The target is Stp, a serine/threonine phosphatase from Bacillales. The site is a largely helical surface bordered by loops and a short piece of strand, and the binder is a nanobody.

Target sequence: MIKTVHVSHVGCVRPVNEDSVFVSTLEHGYTLGVVADGMGGHLAGDTASRLAVDTVAEDLSSLEQDMSMESIRAALGDAILHANAVIYREASADERLHNMGTTIVAVLLRGSEGYIGHIGDSRAYKVVPGQVIRLTDDHTLVNELFKSGQITEDQLETHPRKNVLSRALGTDVDVTVELTPVTIGEGEVLLLCSDGLSNRVSRELIGQISGSLDLPLEERADRLLQLALLAGGEDNITVAMFEHQEEVVGQRIKGWDS

Starting nanobody: QVQLQESGGGLVQAGGSLRLSCAASGSLGIIMIMGWYRQAPGKEREFVAAIDRGLYTYYADSVKGRFTISRDNAKNTVYLQMNSLKPEDTAVYYCAVVELRGTLRSYWGQGTQVTVSS

In silico complex, binder last:
Amino acid sequence: MIKTVHVSHVGCVRPVNEDSVFVSTLEHGYTLGVVADGMGGHLAGDTASRLAVDTVAEDLSSLEQDMSMESIRAALGDAILHANAVIYREASADERLHNMGTTIVAVLLRGSEGYIGHIGDSRAYKVVPGQVIRLTDDHTLVNELFKSGQITEDQLETHPRKNVLSRALGTDVDVTVELTPVTIGEGEVLLLCSDGLSNRVSRELIGQISGSLDLPLEERADRLLQLALLAGGEDNITVAMFEHQEEVVGQRIKGWDS
Amino acid sequence: QVQLQESGGGLVQAGGSLRLSCAASGSLGIIMIMGWYRQAPGKEREFVAAIDRGLYTYYADSVKGRFTISRDNAKNTVYLQMNSLKPEDTAVYYCAVVELRGTLRSYWGQGTQVTVSS
Repeated sequence: MIKTVHVSHVGCVRPVNEDSVFVSTLEHGYTLGVVADGMGGHLAGDTASRLAVDTVAEDLSSLEQDMSMESIRAALGDAILHANAVIYREASADERLHNMGTTIVAVLLRGSEGYIGHIGDSRAYKVVPGQVIRLTDDHTLVNELFKSGQITEDQLETHPRKNVLSRALGTDVDVTVELTPVTIGEGEVLLLCSDGLSNRVSRELIGQISGSLDLPLEERADRLLQLALLAGGEDNITVAMFEHQEEVVGQRIKGWDS
Repeated sequence: QVQLQESGGGLVQAGGSLRLSCAASGSLGIIMIMGWYRQAPGKEREFVAAIDRGLYTYYADSVKGRFTISRDNAKNTVYLQMNSLKPEDTAVYYCAVVELRGTLRSYWGQGTQVTVSS
């Protein structure tokens, strides 16, 4: 079964938490997680990220039993495109929301298998014993420059525009959703996060904490939050975690035996 | 309002050892996590080590096995024992603390210079 946890915190510097998160187990063995990092000024980013999360959650609230992986991919992609249209329309209709947008990283699982959809620099990681795998590439100017051969990998961290997004949800009528298959094997952890975690806590530390199977998932999430805060807490911080737990023999068998 | 007093920096030859300490004073809340970052000239500040209130420890890969972090909860003091020092460890080392006092609050020290000569 997939155990879930999420935490979200304003940090120590920002006056408002413009991240939004939704995590739920759904009927028919589906799991949905959504993390959105809002932007566009202090008044608009909160609205953009909330609209993204709410639209995706509503669209995916009533999934048919036993959808194929292709249908899961399409449903997730369509939900994110719908969120783009909703945010764009709201921004066009209200001057206070002008130029609002958000990142999004979302997962839709049937059992332990499904898809990740993302736009922006919020990330997905899979943690397996001894290894942390980043499942998403940031949609940033520097990553586009790197992929086109204009800068080297070494220059990614030092580039003066390293934090400039190349894609955001809700800022244009059209957007391309990147969709990536994922499977969470037994004892493995999927982690979705906003850049308040990933910019402050190394991939290696994320893996060390997320993979600490001797700790409850909730405590692992709290420790990741504390490490991001230790680094200064300069941004909003959001983490969602999904662990494929082995069947708990003592609890299930004991309840059966008892 | 938390004040951080760092000490123990200095000049040492490669292969040598230093012990840094950082005392957090003025706290009326709970010190949740304490740690160390470092910044070499021309580089971004990077994580070194941290220890939480339950004494769980965290290390950057570059220092694992050479550095040991510890903490005295009664004194709100964190220590970094740095062994087998390399020239690459040369940096300003900053103490960092998270305090819970109503809300979570983050603090940085002023830094202490560690210089490792060849």

Every structure and outcome here is a computer prediction, and binding has not been measured. Residues are numbered sequentially along each chain, not by an antibody scheme.

At the start, the nanobody's Ile33, Tyr37, Ala96 and Val98 gather around target Leu230, while its Phe47 and Tyr58 cover target Leu205. Each step makes one substitution in the current lead, the best design so far.

What does p.Gly35Ser, in CDR1, do to the starting design?

Computed binding stays about level, and the substitution is not kept. Gly35 only grazes target Leu230, whereas serine lightly touches target Arg161 in a different pose. A similar result can therefore conceal a different arrangement of the two proteins.

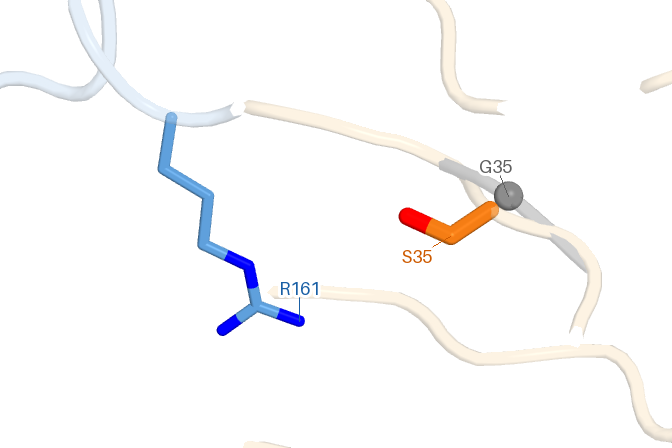
Close-up of p.Gly35Ser near target Arg161, with the old binder laid onto the new pose, the old residue gray, the new one orange and the target blue. Each close-up shows one of several predicted models, with close polar atoms joined by dashes; the text goes by what most predictions agree on, which may be fewer bonds.

How does p.Ser106Phe, in CDR3, fare?

It scores below the current lead and is dropped. Ser106 rests against target Cys12 and Gly232 and hydrogen-bonds to the backbone of Leu229. With phenylalanine, the nanobody cannot be placed reliably. A large ring may not fit so close to the target's main chain.

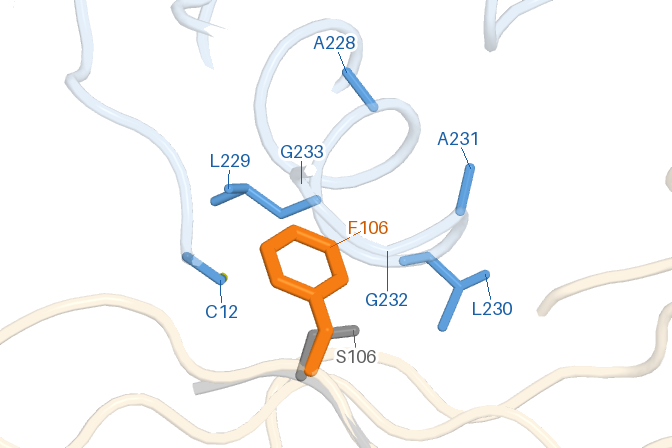
The p.Ser106Phe variant laid onto the earlier pose, beside target Cys12 and Ala228 through Gly233.

What about p.Ser106Ile at the same position?

Computed binding goes down sharply, so serine stays. No dependable pose emerges to show what replaces its contacts. Isoleucine lacks the hydroxyl and branches next to its own backbone, which could crowd the target around Leu229 and Gly232.

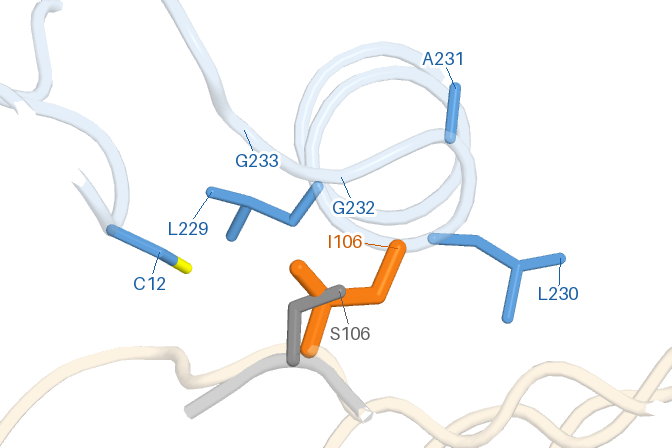
The p.Ser106Ile variant laid onto the earlier pose, beside target Cys12 and Leu229 through Gly233.

What follows from p.Met32Gln in CDR1?

This substitution is predicted to impair binding and is set aside. Met32 lies against target Gln226, while the variant's placement is uncertain. Glutamine has a similar length but ends in a polar amide, so methionine's nonpolar surface may be what suits this contact.

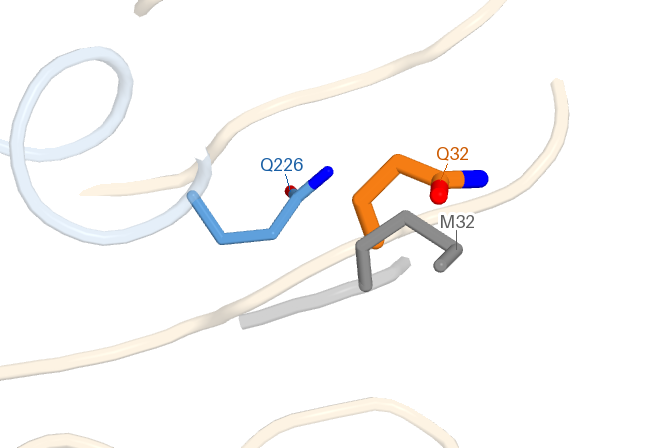
The p.Met32Gln substitution beside target Gln226.

Does p.Met34Tyr, also in CDR1, make a difference?

It is predicted to be harmless but no advance, and the current lead stands. Both residues merely brush target Leu230. Elsewhere, binder Leu104 gains contact with target His9, and binder Tyr56 loses its hydrogen bond to target Ser212, changes that may offset each other.

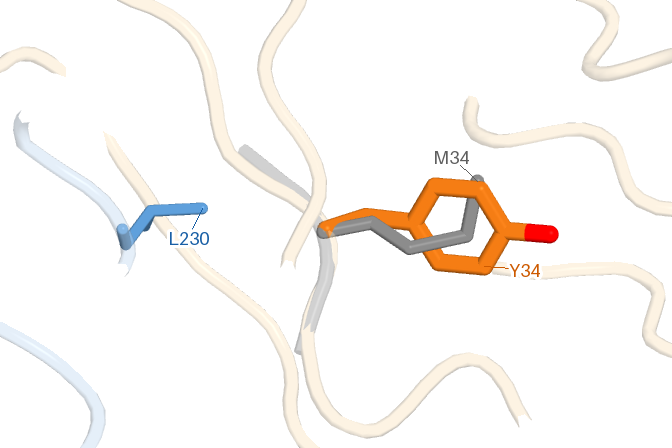
The p.Met34Tyr substitution near target Leu230.

What happens with p.Arg105Asn in CDR3?

The variant is predicted to bind far better and becomes the current lead. Arginine and asparagine both make only glancing contact with target Cys12, so their contacts do not explain the gain. Removing a long, positively charged side chain might alter the loop's shape or electrostatics, but that is conjecture.

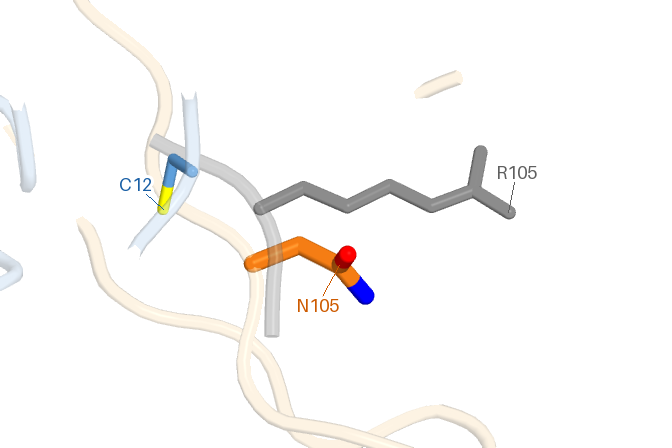
The p.Arg105Asn substitution near target Cys12.

How does the design respond to p.Asp52Asn in CDR2?

It scores far below the current lead, and aspartate is retained. Asp52 forms a salt bridge with target Arg223. Asparagine keeps roughly the same shape without the charge, and the variant has no trustworthy pose. A plausible cause is losing the salt bridge with nothing to compensate.

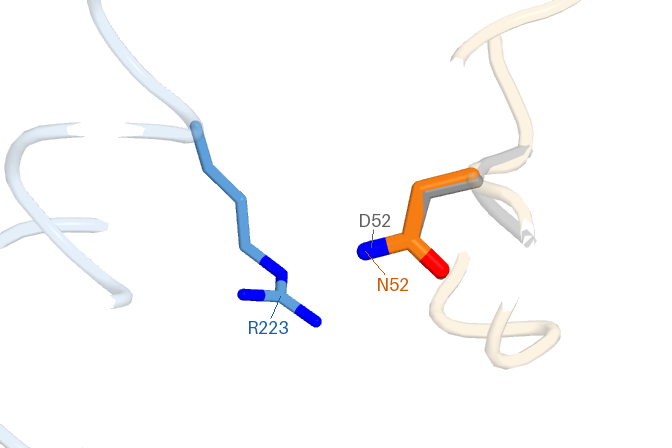
The p.Asp52Asn variant laid onto the earlier pose, beside target Arg223.

Where does p.Ser106Ala, in CDR3, leave the design?

Computed binding is essentially unchanged, and serine remains. In the current lead, Ser106 touches target Cys12 and hydrogen-bonds to the Leu229 backbone; alanine scarcely reaches either. Binder Asp52 gains packing against target Arg223, while binder Tyr58 loses its hydrogen bond to that arginine and its contact with target Leu227. Set beside phenylalanine and isoleucine, alanine suggests that small size matters more here than the hydroxyl.

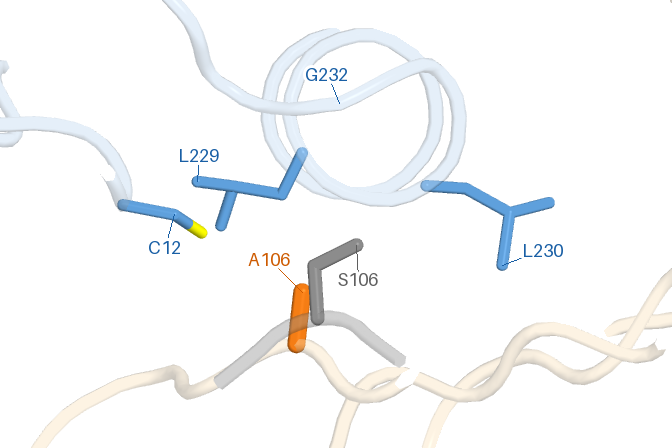
The p.Ser106Ala substitution among target Cys12, Leu229, Leu230 and Gly232.

What is the effect of p.Tyr56Met in CDR2?

Computed binding goes up, and methionine is carried forward. Tyr56 hydrogen-bonds to target Ser212 and leans on Leu215; methionine keeps only the leucine contact. Binder Met32 and Asp52 gain packing against target Gln226 and Arg223, respectively, while binder Tyr58 loses its hydrogen bond and packing with Arg223. A flexible, nonpolar side chain may suit Leu215, though the neighboring shifts could also contribute.

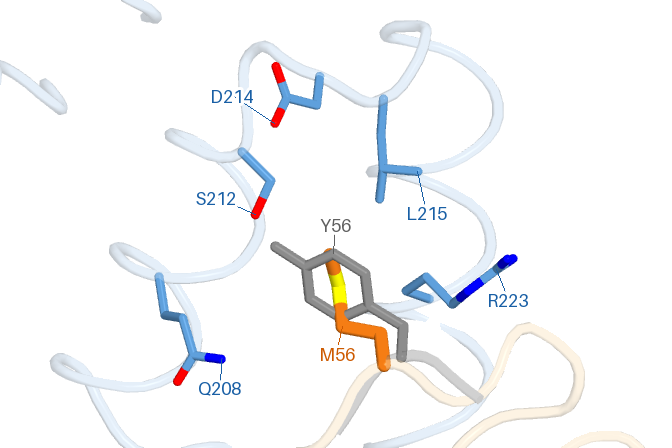
The p.Tyr56Met substitution with target Gln208, Ser212, Asp214, Leu215 and Arg223.

How does p.Val98Tyr, in CDR3, compare with the current lead?

It is predicted to bind far worse and is discarded. Val98 nestles against target Leu229 and Leu230, and with tyrosine the complex cannot be modelled with confidence. The aromatic ring probably needs more room than these leucines leave.

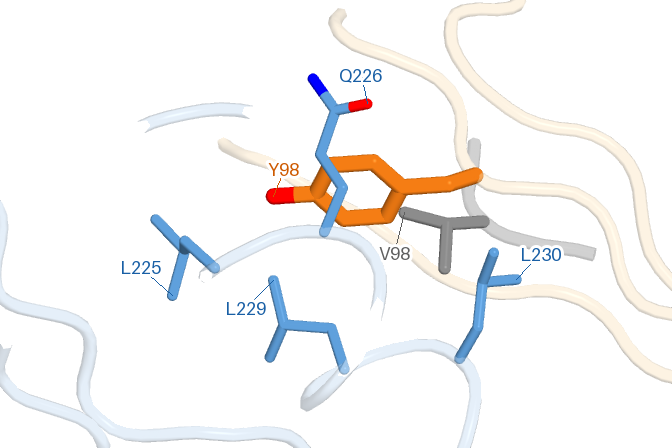
The p.Val98Tyr substitution with target Leu225, Gln226, Leu229 and Leu230.

And what does p.Val98Ile do there?

This step is predicted to be very harmful, so valine stays. Isoleucine still meets target Leu229 and Leu230, but binder Trp108 loses its hydrogen bond to the Leu230 backbone. Even one extra carbon may disturb the neighboring fit, consistent with a tight size limit that also excludes tyrosine.

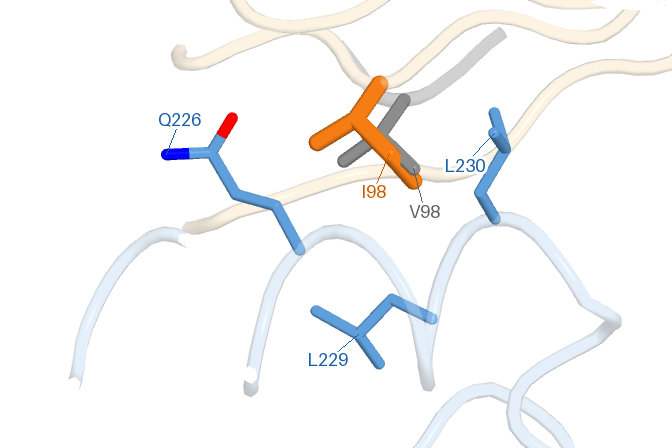
The p.Val98Ile substitution with target Gln226, Leu229 and Leu230.

What comes of p.Gly35Gln in CDR1?

Computed binding goes down steeply, and glycine is kept. Its faint contact with target Leu230 gives way to a hydrogen bond from glutamine to target Arg161, in a different pose. Serine also changes the pose, at no clear cost in the starting design, so the longer glutamine may force a less favorable arrangement. A new hydrogen bond need not improve the whole interface.

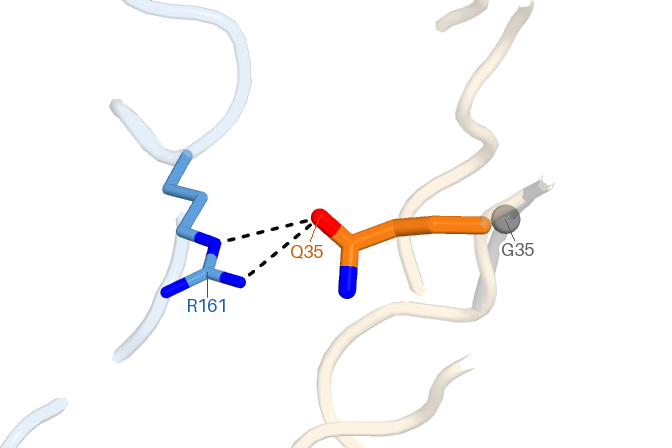
The p.Gly35Gln substitution near target Arg161, with the old binder laid onto the new pose.

What does p.Asp52His change in CDR2?

The variant scores about level with the current lead and is not adopted. Histidine preserves packing against target Arg223 and trades the salt bridge for a hydrogen bond to target Gln226. Binder Tyr58 also regains its hydrogen bond and packing with Arg223. These contacts may supply compensation that asparagine does not, so a negative charge appears replaceable here.

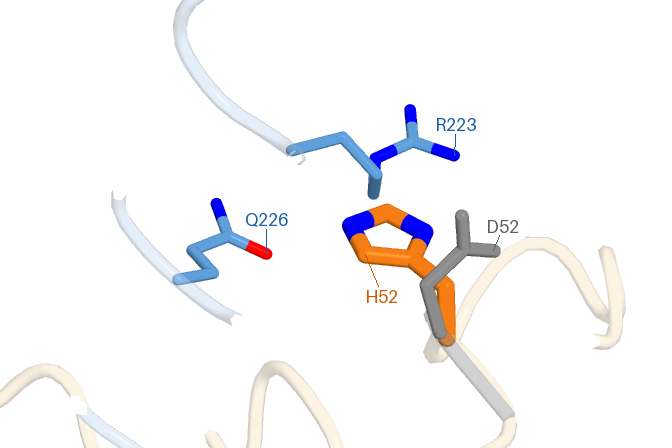
The p.Asp52His substitution beside target Arg223 and Gln226.

Does p.Tyr59Thr, in CDR2, shift the prediction?

It is predicted to be roughly neutral, and tyrosine remains. Tyr59 only skims target Leu205, and threonine makes no lasting target contact. The ring seems to contribute little to the interface.

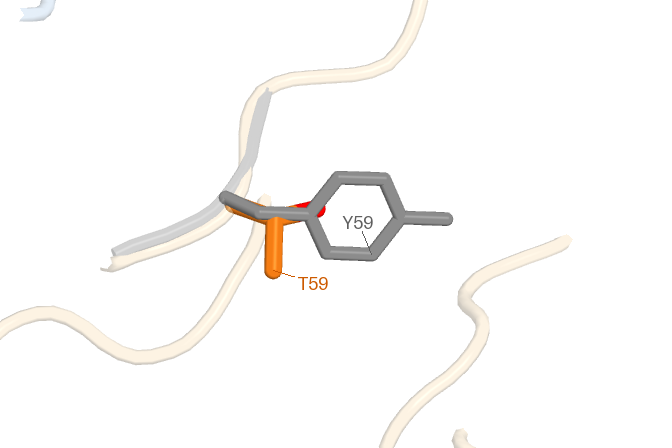
The p.Tyr59Thr substitution, with no target residue close enough to draw.

How does p.Leu100Lys, in CDR3, turn out?

It is predicted to improve binding and joins the current lead. Neither leucine nor lysine touches the target consistently, leaving the gain unexplained by contacts. If this position faces water, a charged side chain may suit it better than a hydrophobic one.

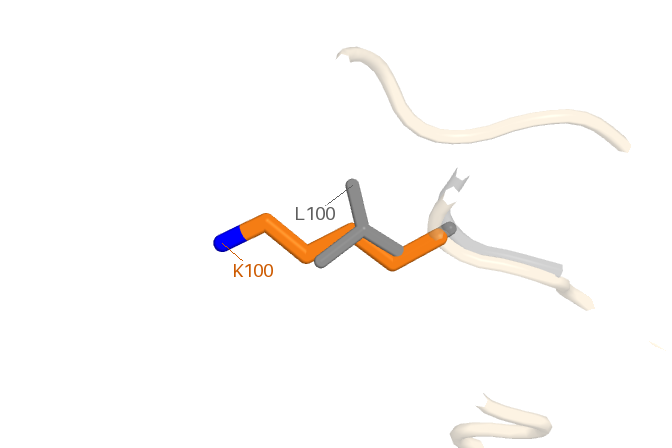
The p.Leu100Lys substitution, with no target residue near enough to show.

The best design overall combines p.Arg105Asn, p.Tyr56Met and p.Leu100Lys. It scores far above the starting nanobody, and its interface is predicted with confidence.

Final nanobody: QVQLQESGGGLVQAGGSLRLSCAASGSLGIIMIMGWYRQAPGKEREFVAAIDRGLMTYYADSVKGRFTISRDNAKNTVYLQMNSLKPEDTAVYYCAVVEKRGTLNSYWGQGTQVTVSS

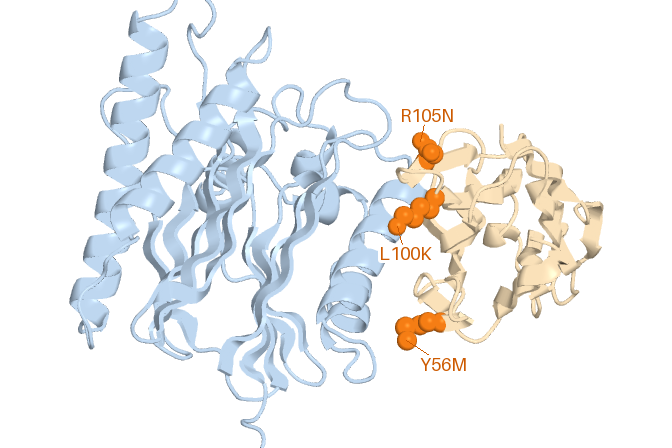
The whole final complex, with the target pale blue, the binder pale orange and the side chains that differ from the start as orange spheres.

Against this target, the predictions favor a close nonpolar fit over the helical leucines. Binder Ile33, Tyr37, Ala96 and Val98 surround target Leu230, binder Val98 and Leu104 meet target Leu229, and the rings of binder Phe47 and Tyr58 cover target Leu205. Binder Tyr37, Arg45, Ser106 and Trp108 add hydrogen bonds to the target backbone from Leu229 to Ala231, and Arg45 pairs with target Glu234. Of these binder positions, only 98 and 106 are tested by substitution.

In the binder, the predictions favor valine at 98, a small residue at 106, methionine at 32 and 56, and aspartate or histidine at 52, facing target Arg223. They also prefer asparagine at 105 and lysine at 100, despite little or no target contact. They disfavor extra bulk at 98 or 106, glutamine at 32 or 35, and asparagine at 52.